# A nanobody at the surface of UPF0225 protein IL1783

A tryptophan in a loop of UPF0225 protein IL1783, from Gammaproteobacteria, marks a site rich in aromatic side chains. A nanobody is modelled against this site, and each candidate is compared with the reference, the best design so far. Structures and binding effects alike come from computation, not measurement.

Target sequence: MKLSEPCPCGLDKTYQHCCYPYHNGESLASSPEALMRSRYSAFVGRLAGYLEATWHSSYRPAFLDLSDSPNWLKLQVISSSVDQNKGQVHFRAFYRDGDDIAFMEEKSDFIFEDGKWYYLTGQTT

Starting nanobody: QLQLVESGGGLVQAGGSMRLSCAASGTVNFNEMGWHRQAPGKQRELVAKIRDGRTEYDDSVKGRFTISRDNTKNTVYLQMNSLKVEDTAVYYCAAKLDSIDKSTYWGQGTQVTVSS

Residues are numbered sequentially along each chain, not by an antibody scheme. All mutations are in the nanobody.

## CDR3 and the aromatic surface

What does p.Asp101Ser do in CDR3?

Result: It scores far above the starting design and becomes the reference. Aspartate lies against target Phe43, Trp55 and Tyr119 and hydrogen-bonds to Tyr119. Serine keeps all but the Phe43 contact, so the gain probably comes from removing a charge from aromatic surroundings.

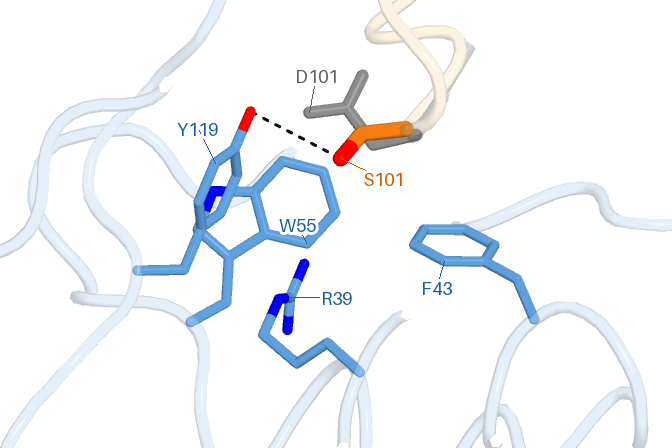
The p.Asp101Ser mutation, old side chain gray and new orange, with target Arg39, Phe43, Trp55 and Tyr119 in blue. The close-ups each come from a single predicted structure, whose polar contacts are dashed; only those that persist from model to model count as bonds in the text.

How does p.Ser101Leu fare at the same position?

Result: A much weaker binder is expected. Leucine leaves target Trp55 and Tyr119 for Tyr40, Phe43, Trp72 and Phe91, and the nanobody shifts, losing its CDR1 hydrogen bonds to target Gln123. The side chain seems too bulky for serine's niche.

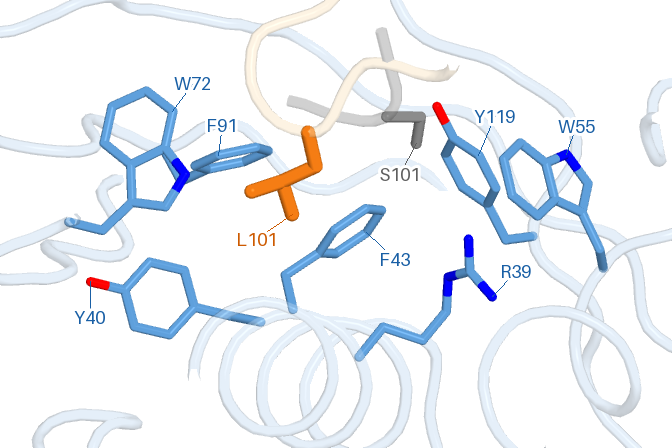
The p.Ser101Leu mutation among target Tyr40, Phe43, Trp55, Trp72, Phe91 and Tyr119.

What follows from p.Tyr105Leu, at the end of CDR3?

Result: This candidate scores far below the reference. Tyrosine rests on target Tyr59 and Pro61 and hydrogen-bonds to the Tyr59 backbone. Leucine retains only Pro61, presumably for want of the ring's reach and hydroxyl. Binder Asn31 also loses a hydrogen bond to target Gln123.

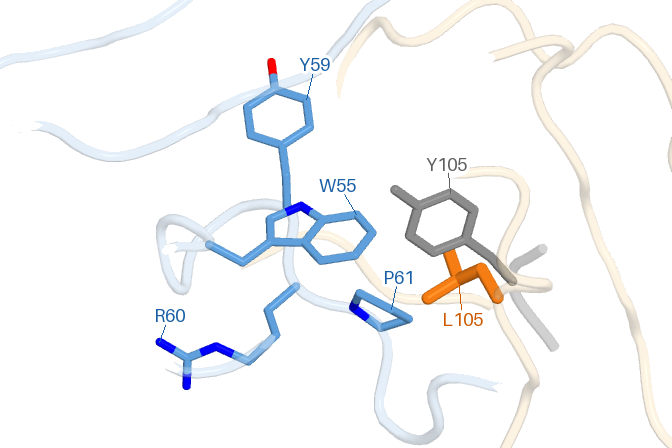
The p.Tyr105Leu mutation with target Trp55, Tyr59, Arg60 and Pro61.

## CDR1 beside the target loop

Does p.Val28Ile change the prediction?

Result: It scores about level with the reference, and valine stays. Both side chains lean on target Tyr59, and the extra carbon finds no new partner.

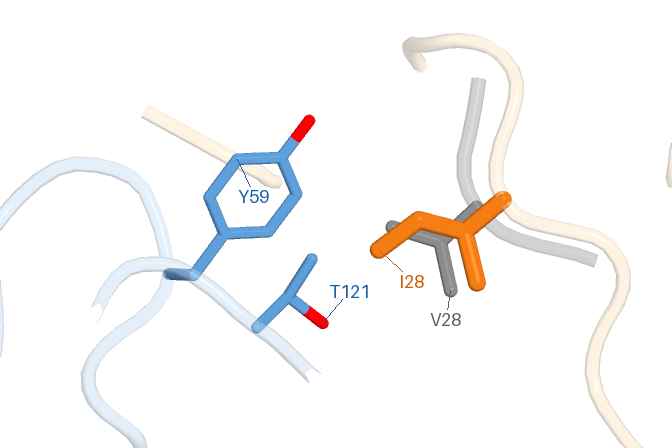
The p.Val28Ile mutation beside target Tyr59 and Thr121.

## Along the target's terminal strand

What is the effect of p.Asp98Gly in CDR3?

Result: By the model, binding is far less likely. Aspartate sits against target Thr124, their backbones joined by a hydrogen bond. With glycine, the nanobody cannot be placed reliably, perhaps because the loop becomes too flexible.

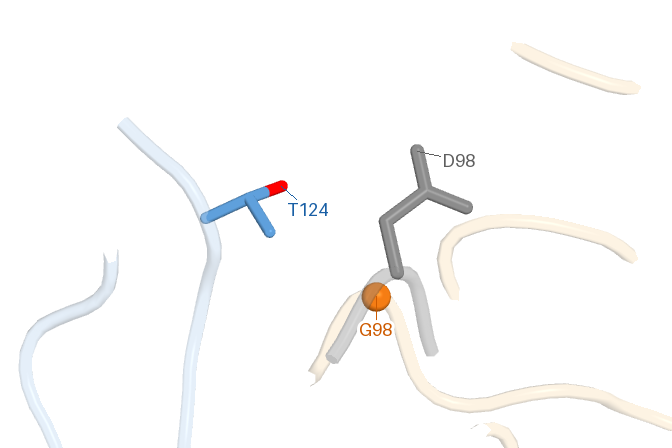
The p.Asp98Gly mutation with target Thr124.

How does p.Ser99Thr compare, one residue along?

Result: It is expected to be a stronger binder and becomes the reference. Serine only grazes the target, whereas threonine settles against its Glu106 and Gly122, the added methyl plausibly filling a gap. Binder Asn31 switches its hydrogen bond from target Gln123 to Thr124. Meanwhile, binder Leu97 loses its packing against target Gln123, and binder Asp98 its backbone bond to target Thr124.

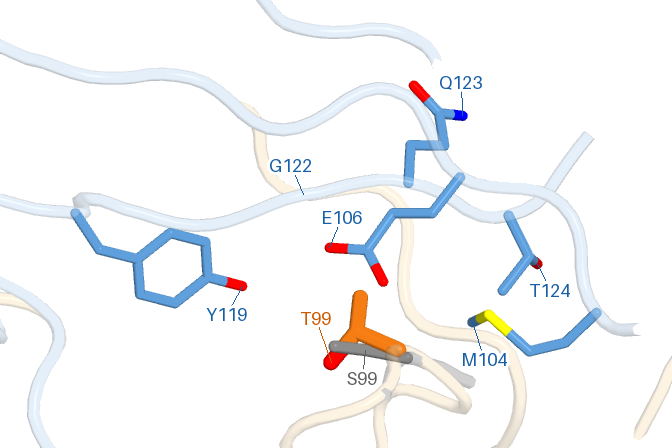
The p.Ser99Thr mutation with target Met104, Glu106, Tyr119, Gly122, Gln123 and Thr124.

What does p.Asn31Ser do in CDR1?

Result: The candidate scores below the reference. Asparagine hydrogen-bonds to target Thr124, while serine, probably too short to reach, makes no lasting contact.

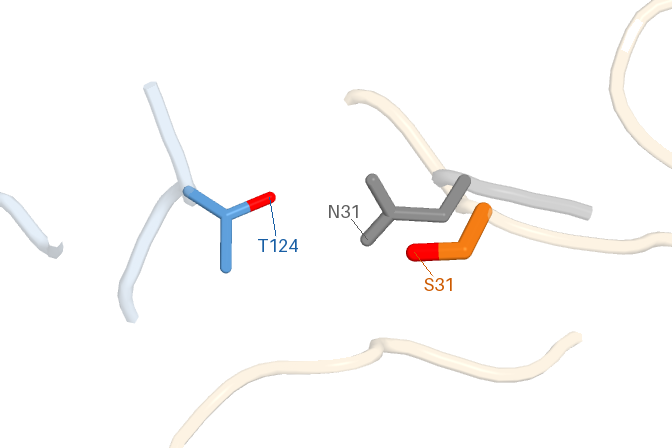
The p.Asn31Ser mutation with target Thr124.

And what about p.Asn31His?

Result: The model finds it less likely to bind than the reference. Histidine keeps the hydrogen bond to target Thr124, so the contacts do not explain the drop.

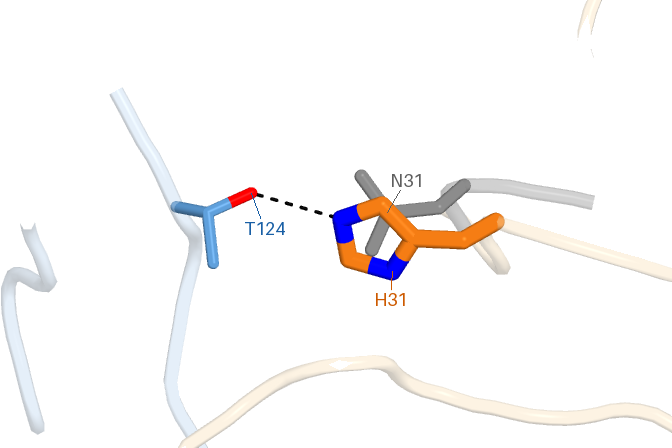
The p.Asn31His mutation with target Thr124.

Back in CDR3, how does p.Leu97Asp fare?

Result: It is predicted to be a far weaker binder. Leucine merely brushes target Thr121 and Gly122, and aspartate finds no stable partner. Binder Asp98 gains contact with target Thr124, and binder Ser103 with target Pro61. However, binder Asn31 loses its hydrogen bond, and binder Tyr105 its packing against target Tyr59. These scattered changes suggest that leucine supports the loop's shape.

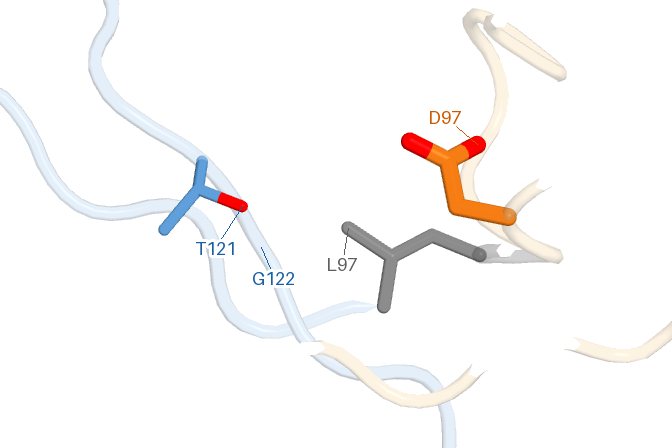
The p.Leu97Asp mutation near target Thr121 and Gly122.

What happens with p.Asn31Pro in CDR1?

Result: It scores far below the reference. Proline cannot donate a hydrogen bond, and the link to target Thr124 disappears. Serine loses that link at less cost, so proline may also strain the backbone.

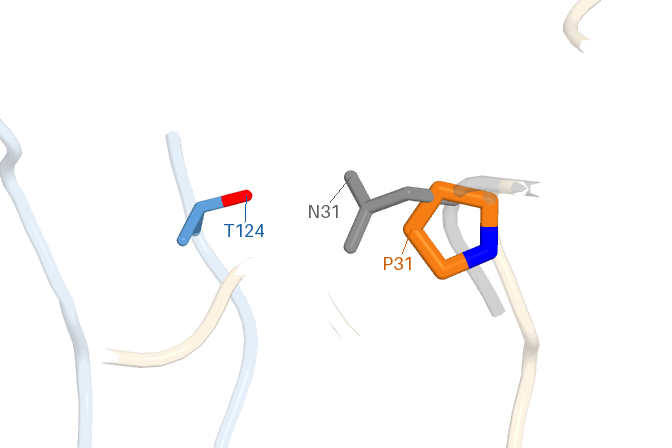
The p.Asn31Pro mutation with target Thr124.

## The loop and strand flanks

How does p.Tyr105Phe compare in CDR3?

Result: A weaker binder is expected. The ring still lies on target Tyr59 and Pro61, but the hydrogen bond to the Tyr59 backbone goes with the hydroxyl. Given leucine's larger penalty here, both ring and hydroxyl appear to contribute.

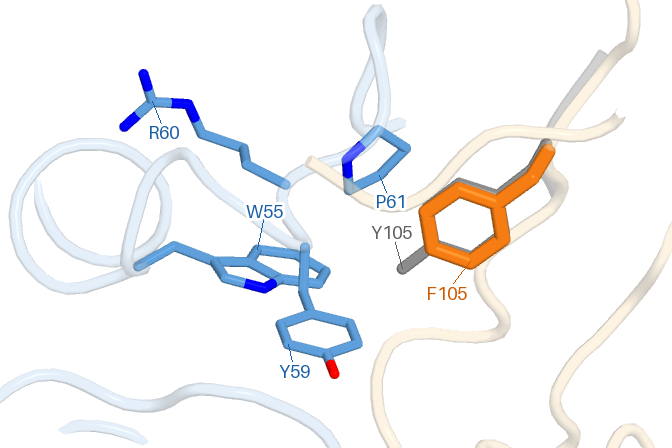
The p.Tyr105Phe mutation with target Trp55, Tyr59, Arg60 and Pro61.

On the strand side, what does p.Asn31Leu do?

Result: This candidate is far less likely to bind, by the model. Leucine is close to asparagine in size but nonpolar, and the bond to target Thr124 is lost. Binder Ser103 gains target Pro61 while binder Ile100 loses target Tyr40, suggesting that the disturbance spreads to CDR3.

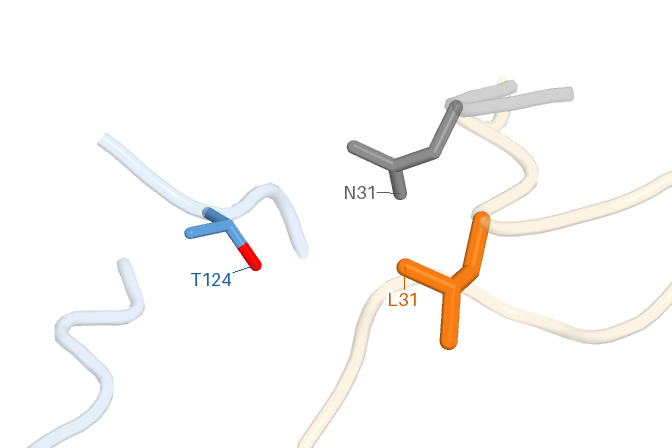
The p.Asn31Leu mutation with target Thr124.

What follows from p.Ser103Pro in CDR3?

Result: It scores above the reference and is carried forward. Serine hardly reaches target Trp55, whereas proline nestles against both Trp55 and Pro61. Its nonpolar ring probably suits these target rings, and it may also steady CDR3.

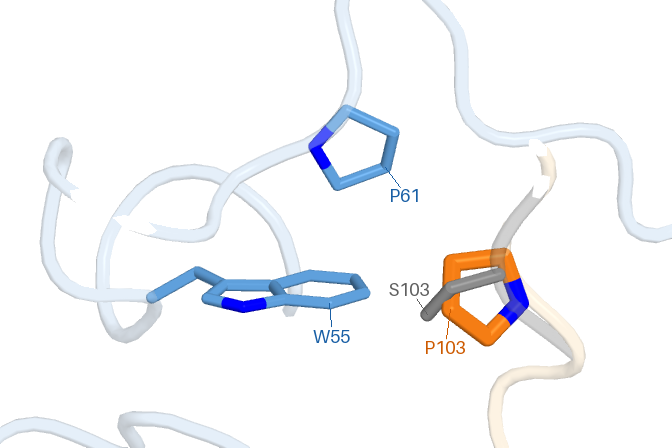
The p.Ser103Pro mutation beside target Trp55 and Pro61.

## The hydrophobic pocket and the rim

How does p.Ile100Val fare in the middle of CDR3?

Result: The model makes it less likely to bind. Isoleucine contacts target Tyr40, Phe43, Trp72, Phe91 and Met104. Valine keeps the backbone hydrogen bond to target Glu106 but loses Tyr40 and Met104, apparently underfilling the pocket.

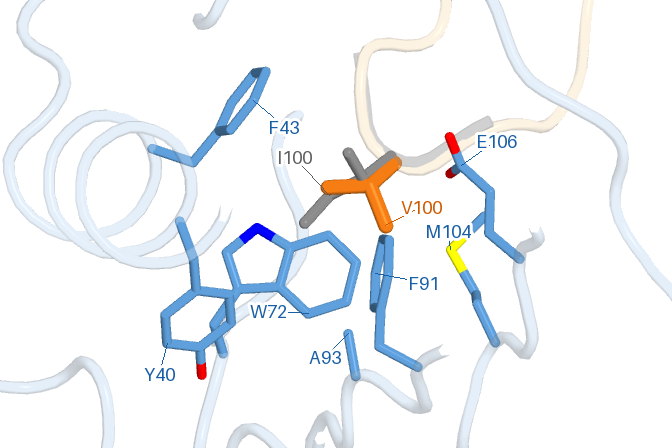
The p.Ile100Val mutation among target Tyr40, Phe43, Trp72, Phe91, Met104 and Glu106.

What is the effect of p.Val28Ser in CDR1?

Result: Predicted binding is essentially unchanged, and the reference stays. Valine rests against target Tyr59, while serine only skims Tyr59 and Thr121. As isoleucine also makes little difference, this contact seems to count for little.

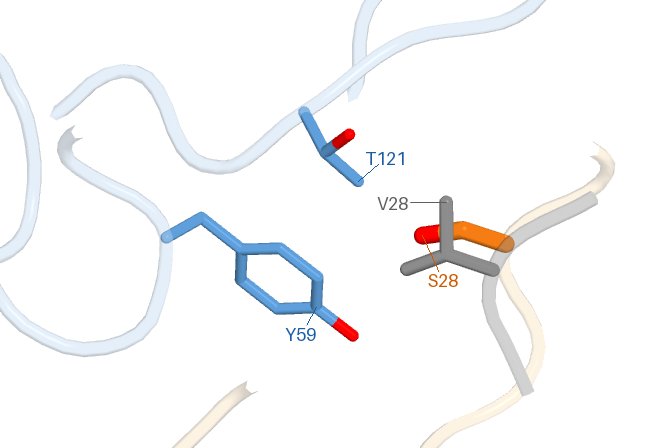
The p.Val28Ser mutation beside target Tyr59 and Thr121.

## The whole interface

The best design is p.Ser99Thr + p.Asp101Ser + p.Ser103Pro, which scores far above the start and has a confidently predicted interface.

Final nanobody: QLQLVESGGGLVQAGGSMRLSCAASGTVNFNEMGWHRQAPGKQRELVAKIRDGRTEYDDSVKGRFTISRDNTKNTVYLQMNSLKVEDTAVYYCAAKLDTISKPTYWGQGTQVTVSS

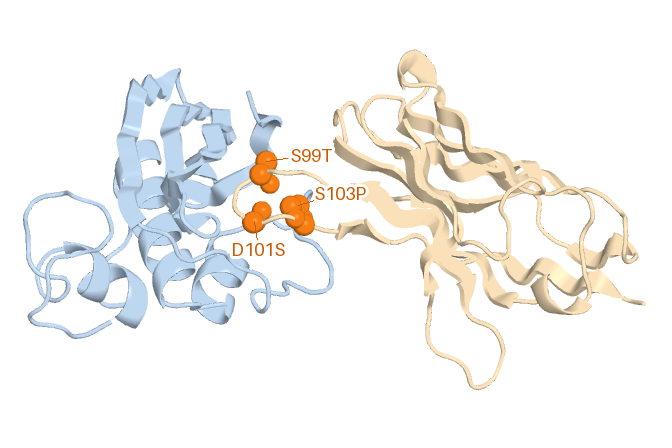
The final complex, target pale blue and nanobody pale orange, with side chains that differ from the start as orange spheres.

The predictions favor an interface carried by CDR3. Binder Ile100 fills the hydrophobic pocket, flanked by threonine at 99, against target Glu106 and Gly122, and a small, uncharged serine at 101, against target Phe43 and Trp55. Binder Pro103 and Tyr105 present rings to the target loop, and the tyrosine adds a hydrogen bond to its backbone.

They also favor keeping binder Leu97, Asp98 and Asn31, although none is among the final complex's main contacts, while position 28 tolerates valine, isoleucine or serine. By the model, the changes to avoid are negative charge at 97 or 101, bulk at 101, glycine at 98, a shorter side chain at 100, replacement of Asn31, and loss of the ring or hydroxyl at 105.